# Mutating a minibinder against an Xcc1710-like protein

The starting design is a helical minibinder of 63 residues, set against an Xcc1710-like domain-containing protein from Alphaproteobacteria.

Target: MDITPHIRESQVVVDGYGDGGFRINGERREGGLIVLETEALSIPAVSMDDLTPAVLQPLVDRADVLDVVIFGTGARMAFLSPEVMELLDRHRIGFDPMDTGAACRSFNVLVTEDRRAAAVLLPV

Starting design: DEELLRRYYRVMERLYPRIRGYLGEEEREIFEEALRHPDEERLQEQMRIFNRAYLEAIREERR

The binder's first helix lies along the target helix carrying P82, M85, E86 and D89. Its third helix meets the target's loop residue F79 and strand residues F95 and D96. Every structure and binding outcome here is computed rather than measured.

All mutations are in the binder, and each mutant is compared with the parent sequence, the best design so far.

## R7F, V11F and L55M

Q: Is the R7F, V11F, L55M mutant a weaker or stronger partner for the target?

A: Far stronger, the prediction says. In helix 1, R7 touches only the target's P82, whereas F7 also covers M85 and E86. F11 keeps valine's contacts with M85 and E86, trading P82 for D89 and F95. In helix 3, M55 extends leucine's contact with the target's D96 to V68 and G94.

Elsewhere, the binder's Y8 shifts from the target's P82 to F79, L43 gains F79, Q44 gains M77, and F50 loses M85. The new side chains probably bury more nonpolar surface, though none can be credited alone. This mutant becomes the parent sequence.

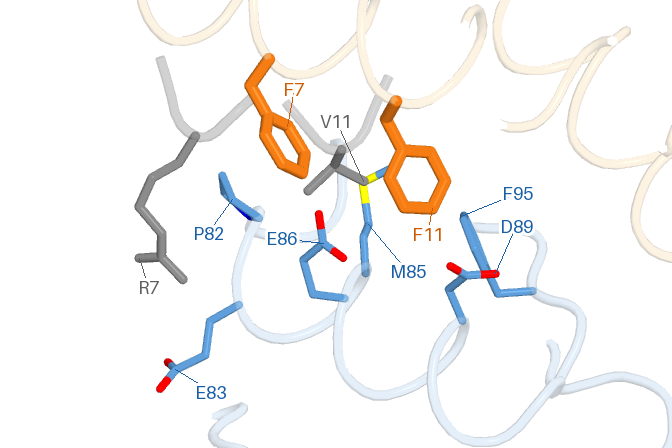
V11F and R7F, with old side chains gray, new ones orange and target residues, including P82, M85 and F95, blue. Here and below, any dashes link polar atoms that lie close in one sampled model; the text goes by what most predictions agree on, which may be fewer bonds.

## L4A, Y8A and F11L

Q: How's binding affected by L4A, Y8A and F11L?

A: Very negatively, by prediction. In the parent's first helix, L4 touches the target's P82, Y8 rests against F79 and M85 while hydrogen-bonding to the L80 backbone, and F11 reaches F95. The mutant cannot be placed reliably. Shrinking all three plausibly strips away too much contact surface.

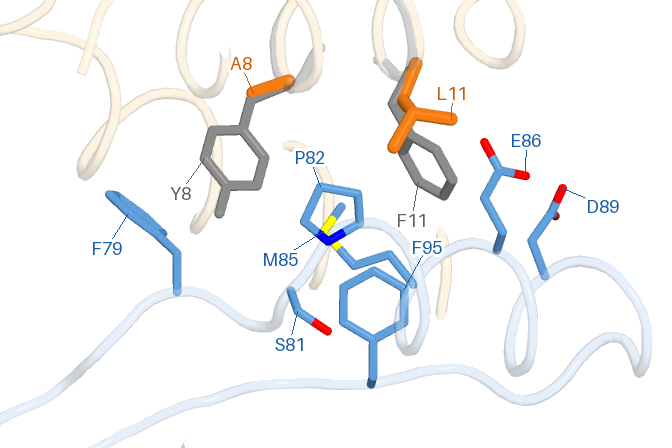
F11L and Y8A overlaid on the parent's pose, near target F79, M85 and F95.

## Y8E, R59F and R62E

Q: Following Y8E, R59F and R62E, how does the binder compare with the parent sequence?

A: It is predicted to bind far worse, with no dependable pose. Y8E swaps an interface ring for a charge. In helix 3, R59F removes a positive charge near the target's R115, but R62E sacrifices hydrogen bonds to the backbone of the target's A63, L66, H91 and R92. Those losses may outweigh any relief of repulsion.

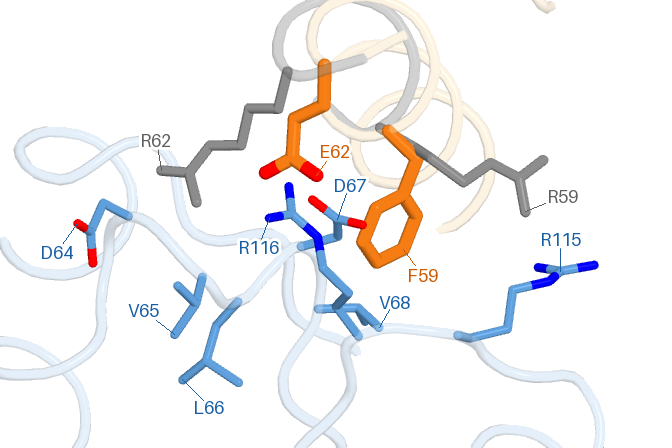
R62E and R59F overlaid on the parent's pose, near target L66, D67, R115 and R116.

## I58R

Q: Does I58R make a weaker or stronger partner?

A: Much weaker, as modelled. I58, in helix 3, leans against the target's R92. Arginine keeps that contact and hydrogen-bonds to the R92 backbone, but puts two positive charges together. The binder's Y54, M55 and R62 also lose their respective contacts with the target's F95, G94 and H91. Repulsion and disturbed packing likely cost more than the new bond returns.

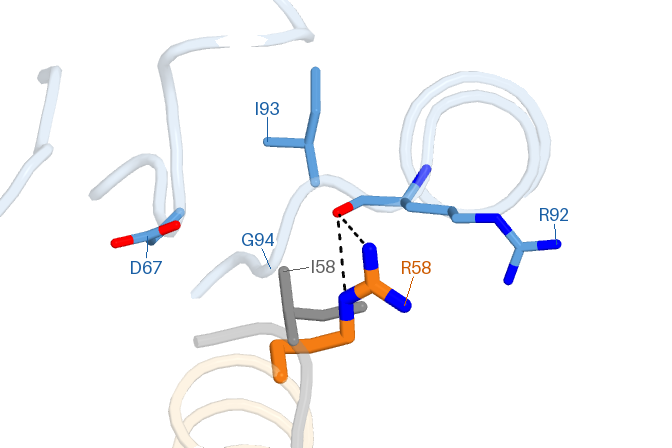
I58R beside target D67, R92, I93 and G94.

## M47F

Q: What does M47F do to binding?

A: It lowers predicted binding. M47, in helix 3, sits against the target's F79 and M85, and phenylalanine keeps both while adding F95. The contacts alone don't explain the decline; perhaps flexible methionine fits here better than a rigid ring.

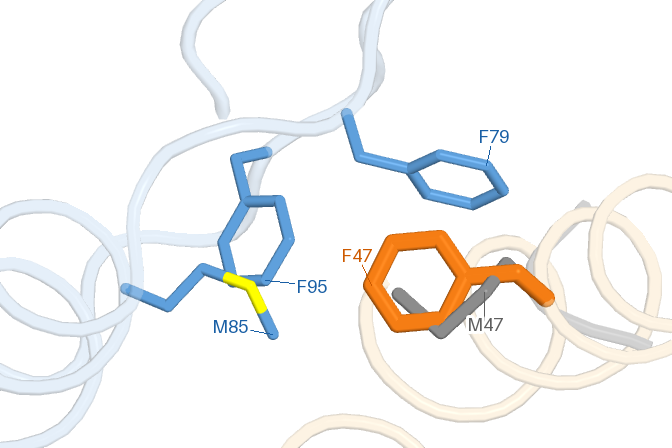
M47F among target F79, M85 and F95.

## F11M, R14Q and L43T

Q: After F11M, R14Q and L43T, how does binding compare with the parent's?

A: It is computed to be far worse, and the binder's placement is uncertain. F11 loses its ring, R14 can no longer form salt bridges from helix 1 to the target's E86 and D89, and a small polar residue replaces L43 against the target's F79. Any of these could contribute.

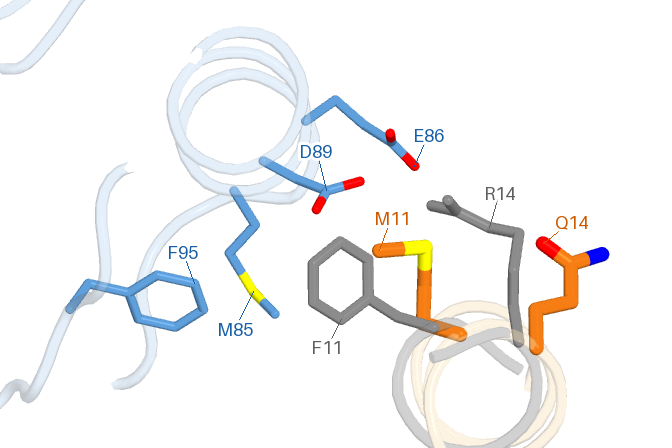
F11M and R14Q overlaid on the parent's pose, near target M85, E86, D89 and F95.

## D1S

Q: Is the D1S mutant a weaker or stronger partner?

A: Apparently neither, in the model. Position 1 lies at the binder's loop-like tip, where neither aspartate nor serine touches the target consistently, which probably explains the indifference. The parent sequence keeps D1.

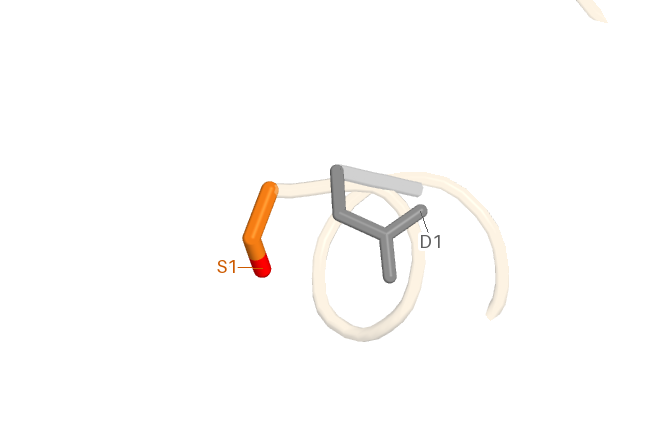
D1S, with no target residue close enough to be drawn.

## L43I

Q: How's binding affected by L43I?

A: Negatively, according to the prediction. Both isomers contact the target's F79 from helix 3, so the difference presumably lies in shape. Isoleucine branches closer to the backbone and may meet the ring less snugly.

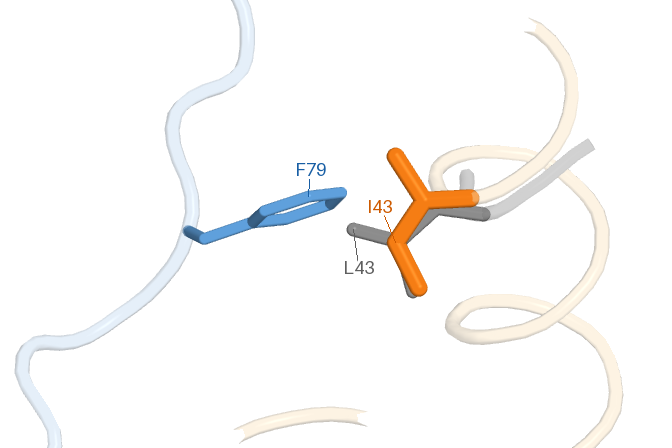
L43I next to target F79.

## L43V

Q: Following L43V, how does the binder compare with the parent sequence?

A: It is expected to bind far worse. Leucine's contact with the target's F79 gives way to a complex with no trustworthy arrangement. Valine branches like isoleucine but is shorter, so the two mutants suggest that both reach and shape matter here.

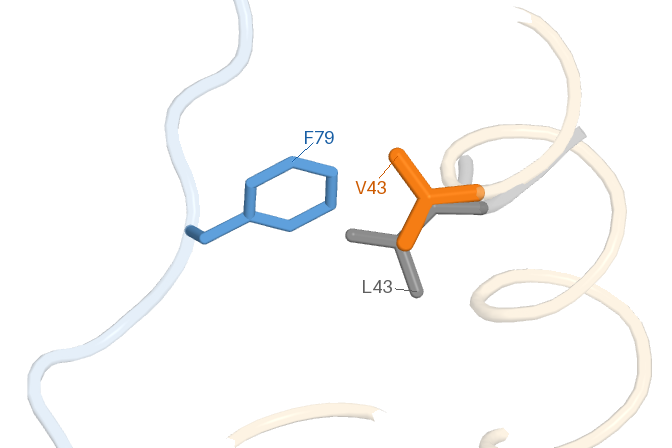
L43V next to target F79.

## F7S, F11K and Y54M

Q: Do F7S, F11K and Y54M give a weaker or stronger partner?

A: A far weaker one is predicted, and it sits differently. S7 has no lasting contact, and K11 moves to the target's F79. In helix 3, Y54 hydrogen-bonds to the target's D89 and lies over G94 and F95, whereas M54 ends up against P82 and M85. Losing three aromatic rings likely removes what holds the original orientation.

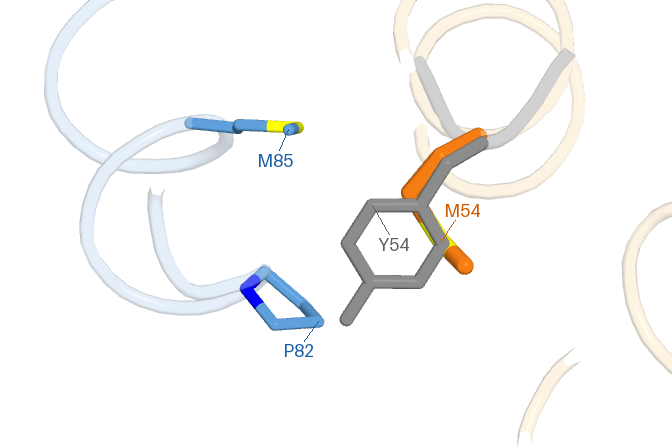
Y54M near target P82 and M85, with the old binder overlaid on the new pose.

## L4V, Q44I and I58W

Q: How does binding respond to L4V, Q44I and I58W?

A: Its predicted strength falls sharply, and no convincing pose emerges. In the parent, L4 touches the target's P82, Q44 of helix 3 touches M77 and F79, and I58 touches R92. Tryptophan may be too bulky at 58, but the other mutations could equally be responsible.

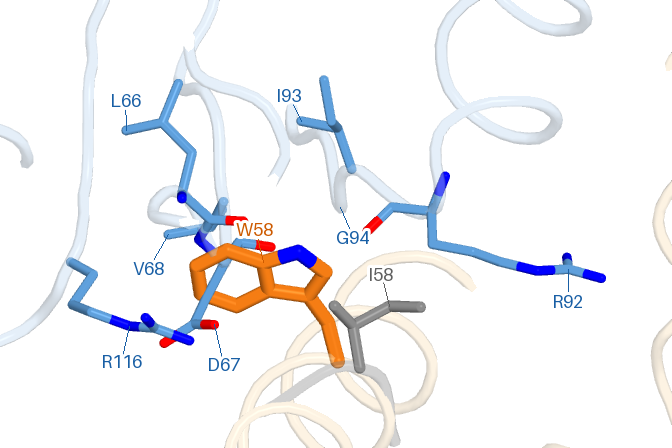
I58W overlaid on the parent's pose, near target D67, R92 and G94.

## F7M, L15F and L43K

Q: With F7M, L15F and L43K, how does the binder compare with its parent?

A: Its modelled binding is far worse, without a settled pose. F7M takes a ring off the target's helix, L15F adds bulk where leucine only grazes the target's D89, and L43K brings charge to the target's nonpolar F79. The last fits the sensitivity of position 43, though this mutant doesn't isolate it.

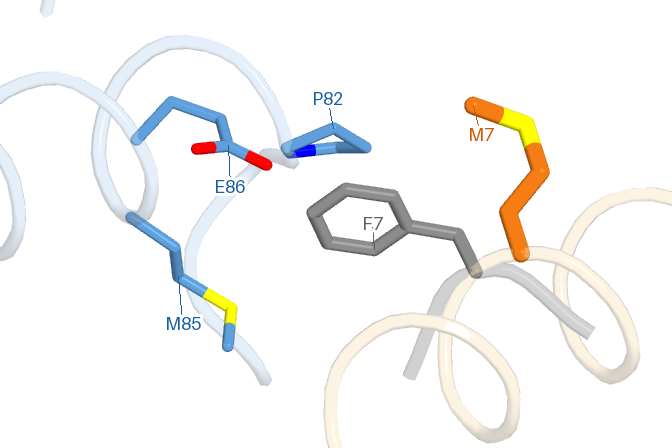
F7M overlaid on the parent's pose, near target P82, M85 and E86.

## R62L

Q: Is the R62L mutant a weaker or stronger partner?

A: Much weaker, the computation suggests. Leucine cannot make arginine's hydrogen bonds to the target's backbone and touches only D67. Nearby, the binder's M55 gains the target's F95 while Y54 loses G94. Those bonds seem to anchor the end of helix 3, making arginine worthwhile despite the like charge of the target's R116.

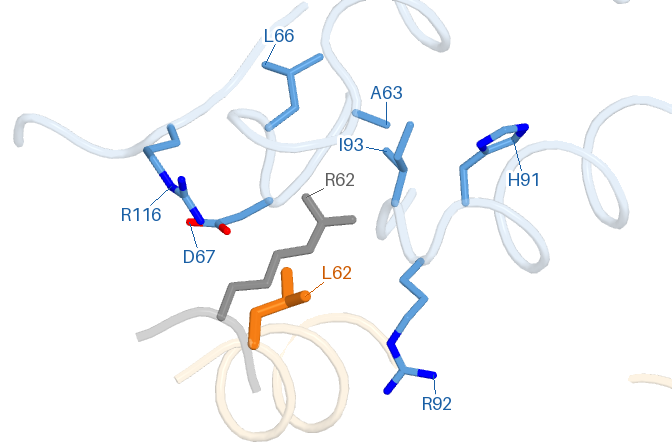
R62L among target A63, L66, D67, H91 and R92.

## F11H, R18M and R62Q

Q: How's binding affected by F11H, R18M and R62Q?

A: The predicted effect is strongly negative, leaving the pose unresolved. R18M removes a positive charge from helix 1 near the target's R92. However, histidine is smaller and more polar than F11, and glutamine has less reach and fewer hydrogen-bond donors than R62. Their separate effects are unknown.

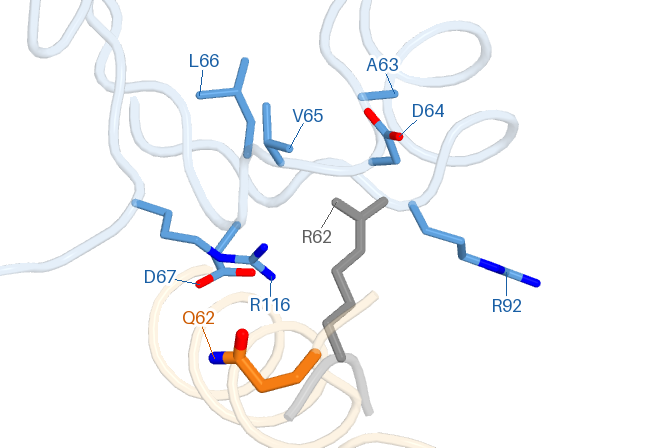
R62Q overlaid on the parent's pose, near target A63, L66 and R92.

## R18I

Q: Following R18I, how does the binder compare with the parent sequence?

A: It is predicted to bind far worse and finds no reliable position. The binder's R18 lies near the target's R92, so removing its charge might seem helpful. The contacts don't explain the loss; a branched, nonpolar residue may be ill suited to these charged surroundings.

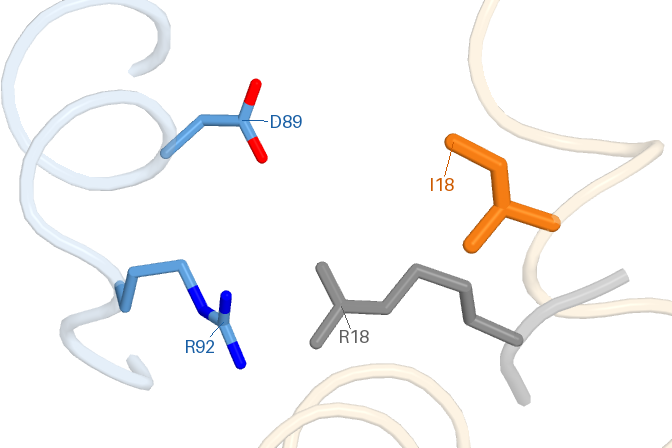
R18I near target D89 and R92.

## Y8W

Q: Does Y8W make a weaker or stronger partner?

A: Far weaker, as computed, with no clear pose. Tyrosine fits against the target's F79 and M85 and hydrogen-bonds to the L80 backbone. Tryptophan is larger and lacks the hydroxyl, so being aromatic is apparently not enough here.

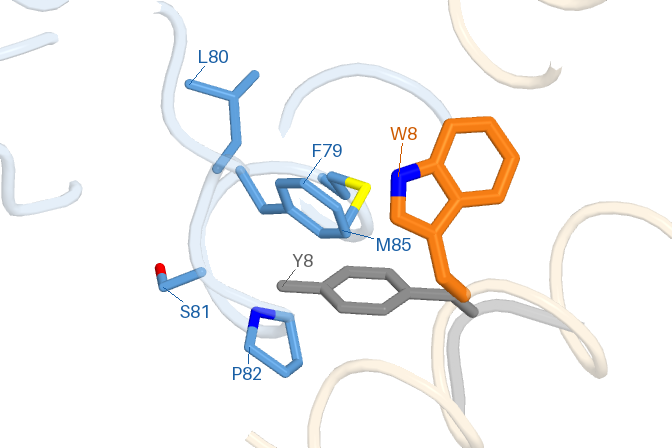
Y8W overlaid on the parent's pose, near target F79, L80 and M85.

## F11V

Q: What does F11V do to binding?

A: It greatly weakens predicted binding, and the pose becomes uncertain. Restoring the starting valine, with F7 and M55 still present, isolates the importance of F11 in this parent. Its ring spans the target's M85, E86, D89 and F95, a stretch that valine is probably too short to cover.

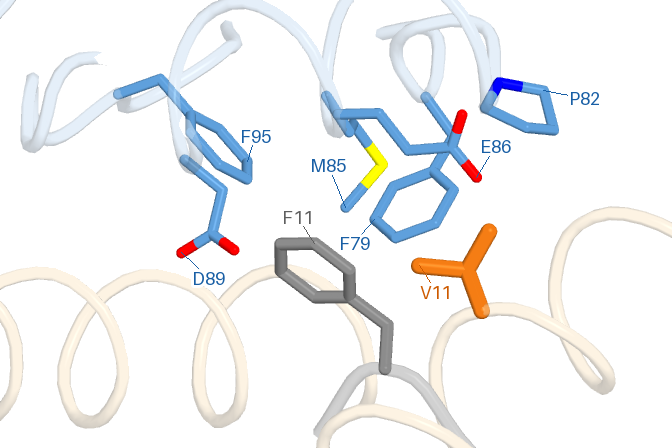
F11V overlaid on the parent's pose, near target M85, D89 and F95.

## R18E

Q: Following R18E, how does the binder compare with the parent sequence?

A: It is predicted to bind better. Where R18 puts a like charge beside the target's R92, E18 forms a salt bridge with it. Since isoleucine fares poorly here, the gain probably comes from supplying an opposite charge, beyond simply removing arginine. This mutation is kept.

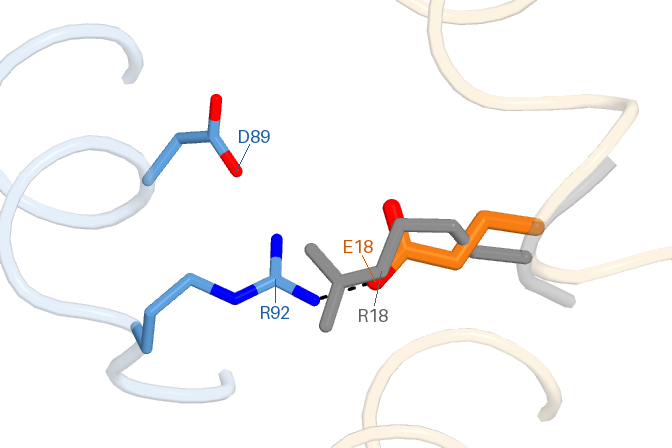
R18E near target D89 and R92.

## The resulting design

The best design carries R7F, V11F, R18E and L55M. It has a confidently modelled interface and is predicted to bind far better than the start.

Final design: DEELLRFYYRFMERLYPEIRGYLGEEEREIFEEALRHPDEERLQEQMRIFNRAYMEAIREERR

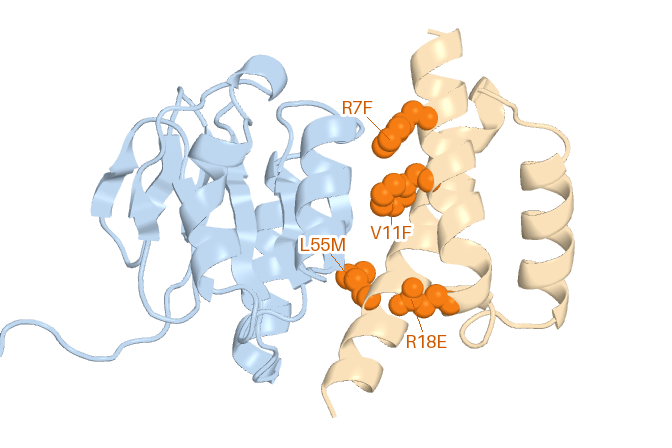
The whole final complex, with the target pale blue, the binder pale orange and side chains that differ from the start as orange spheres.

## What this target wants

The predictions favor large, well-fitted side chains over the target's F79, P82, M85 and F95. On the binder, that means phenylalanine at 11, tyrosine at 8, leucine at 43 and methionine at 47, each supported by single mutants. F7, Y54 and M55 extend the contact surface, though they are varied only alongside other positions.

Around this core, the models favor complementary polar groups. The binder's E18 and E61 pair with the target's R92, R14 pairs with D89, and Y54 hydrogen-bonds to both. The binder's R62 grips the backbone of the target's loops and pairs with D67, while compact, uncharged I58 rests against R92.

The predictions disfavor shrinking position 11, enlarging the ring at 8, placing a ring at 47, and using isoleucine or valine at 43. They also argue against arginine at 58, isoleucine at 18 and leucine at 62. An extra contact or one less repulsion does not by itself promise better predicted binding.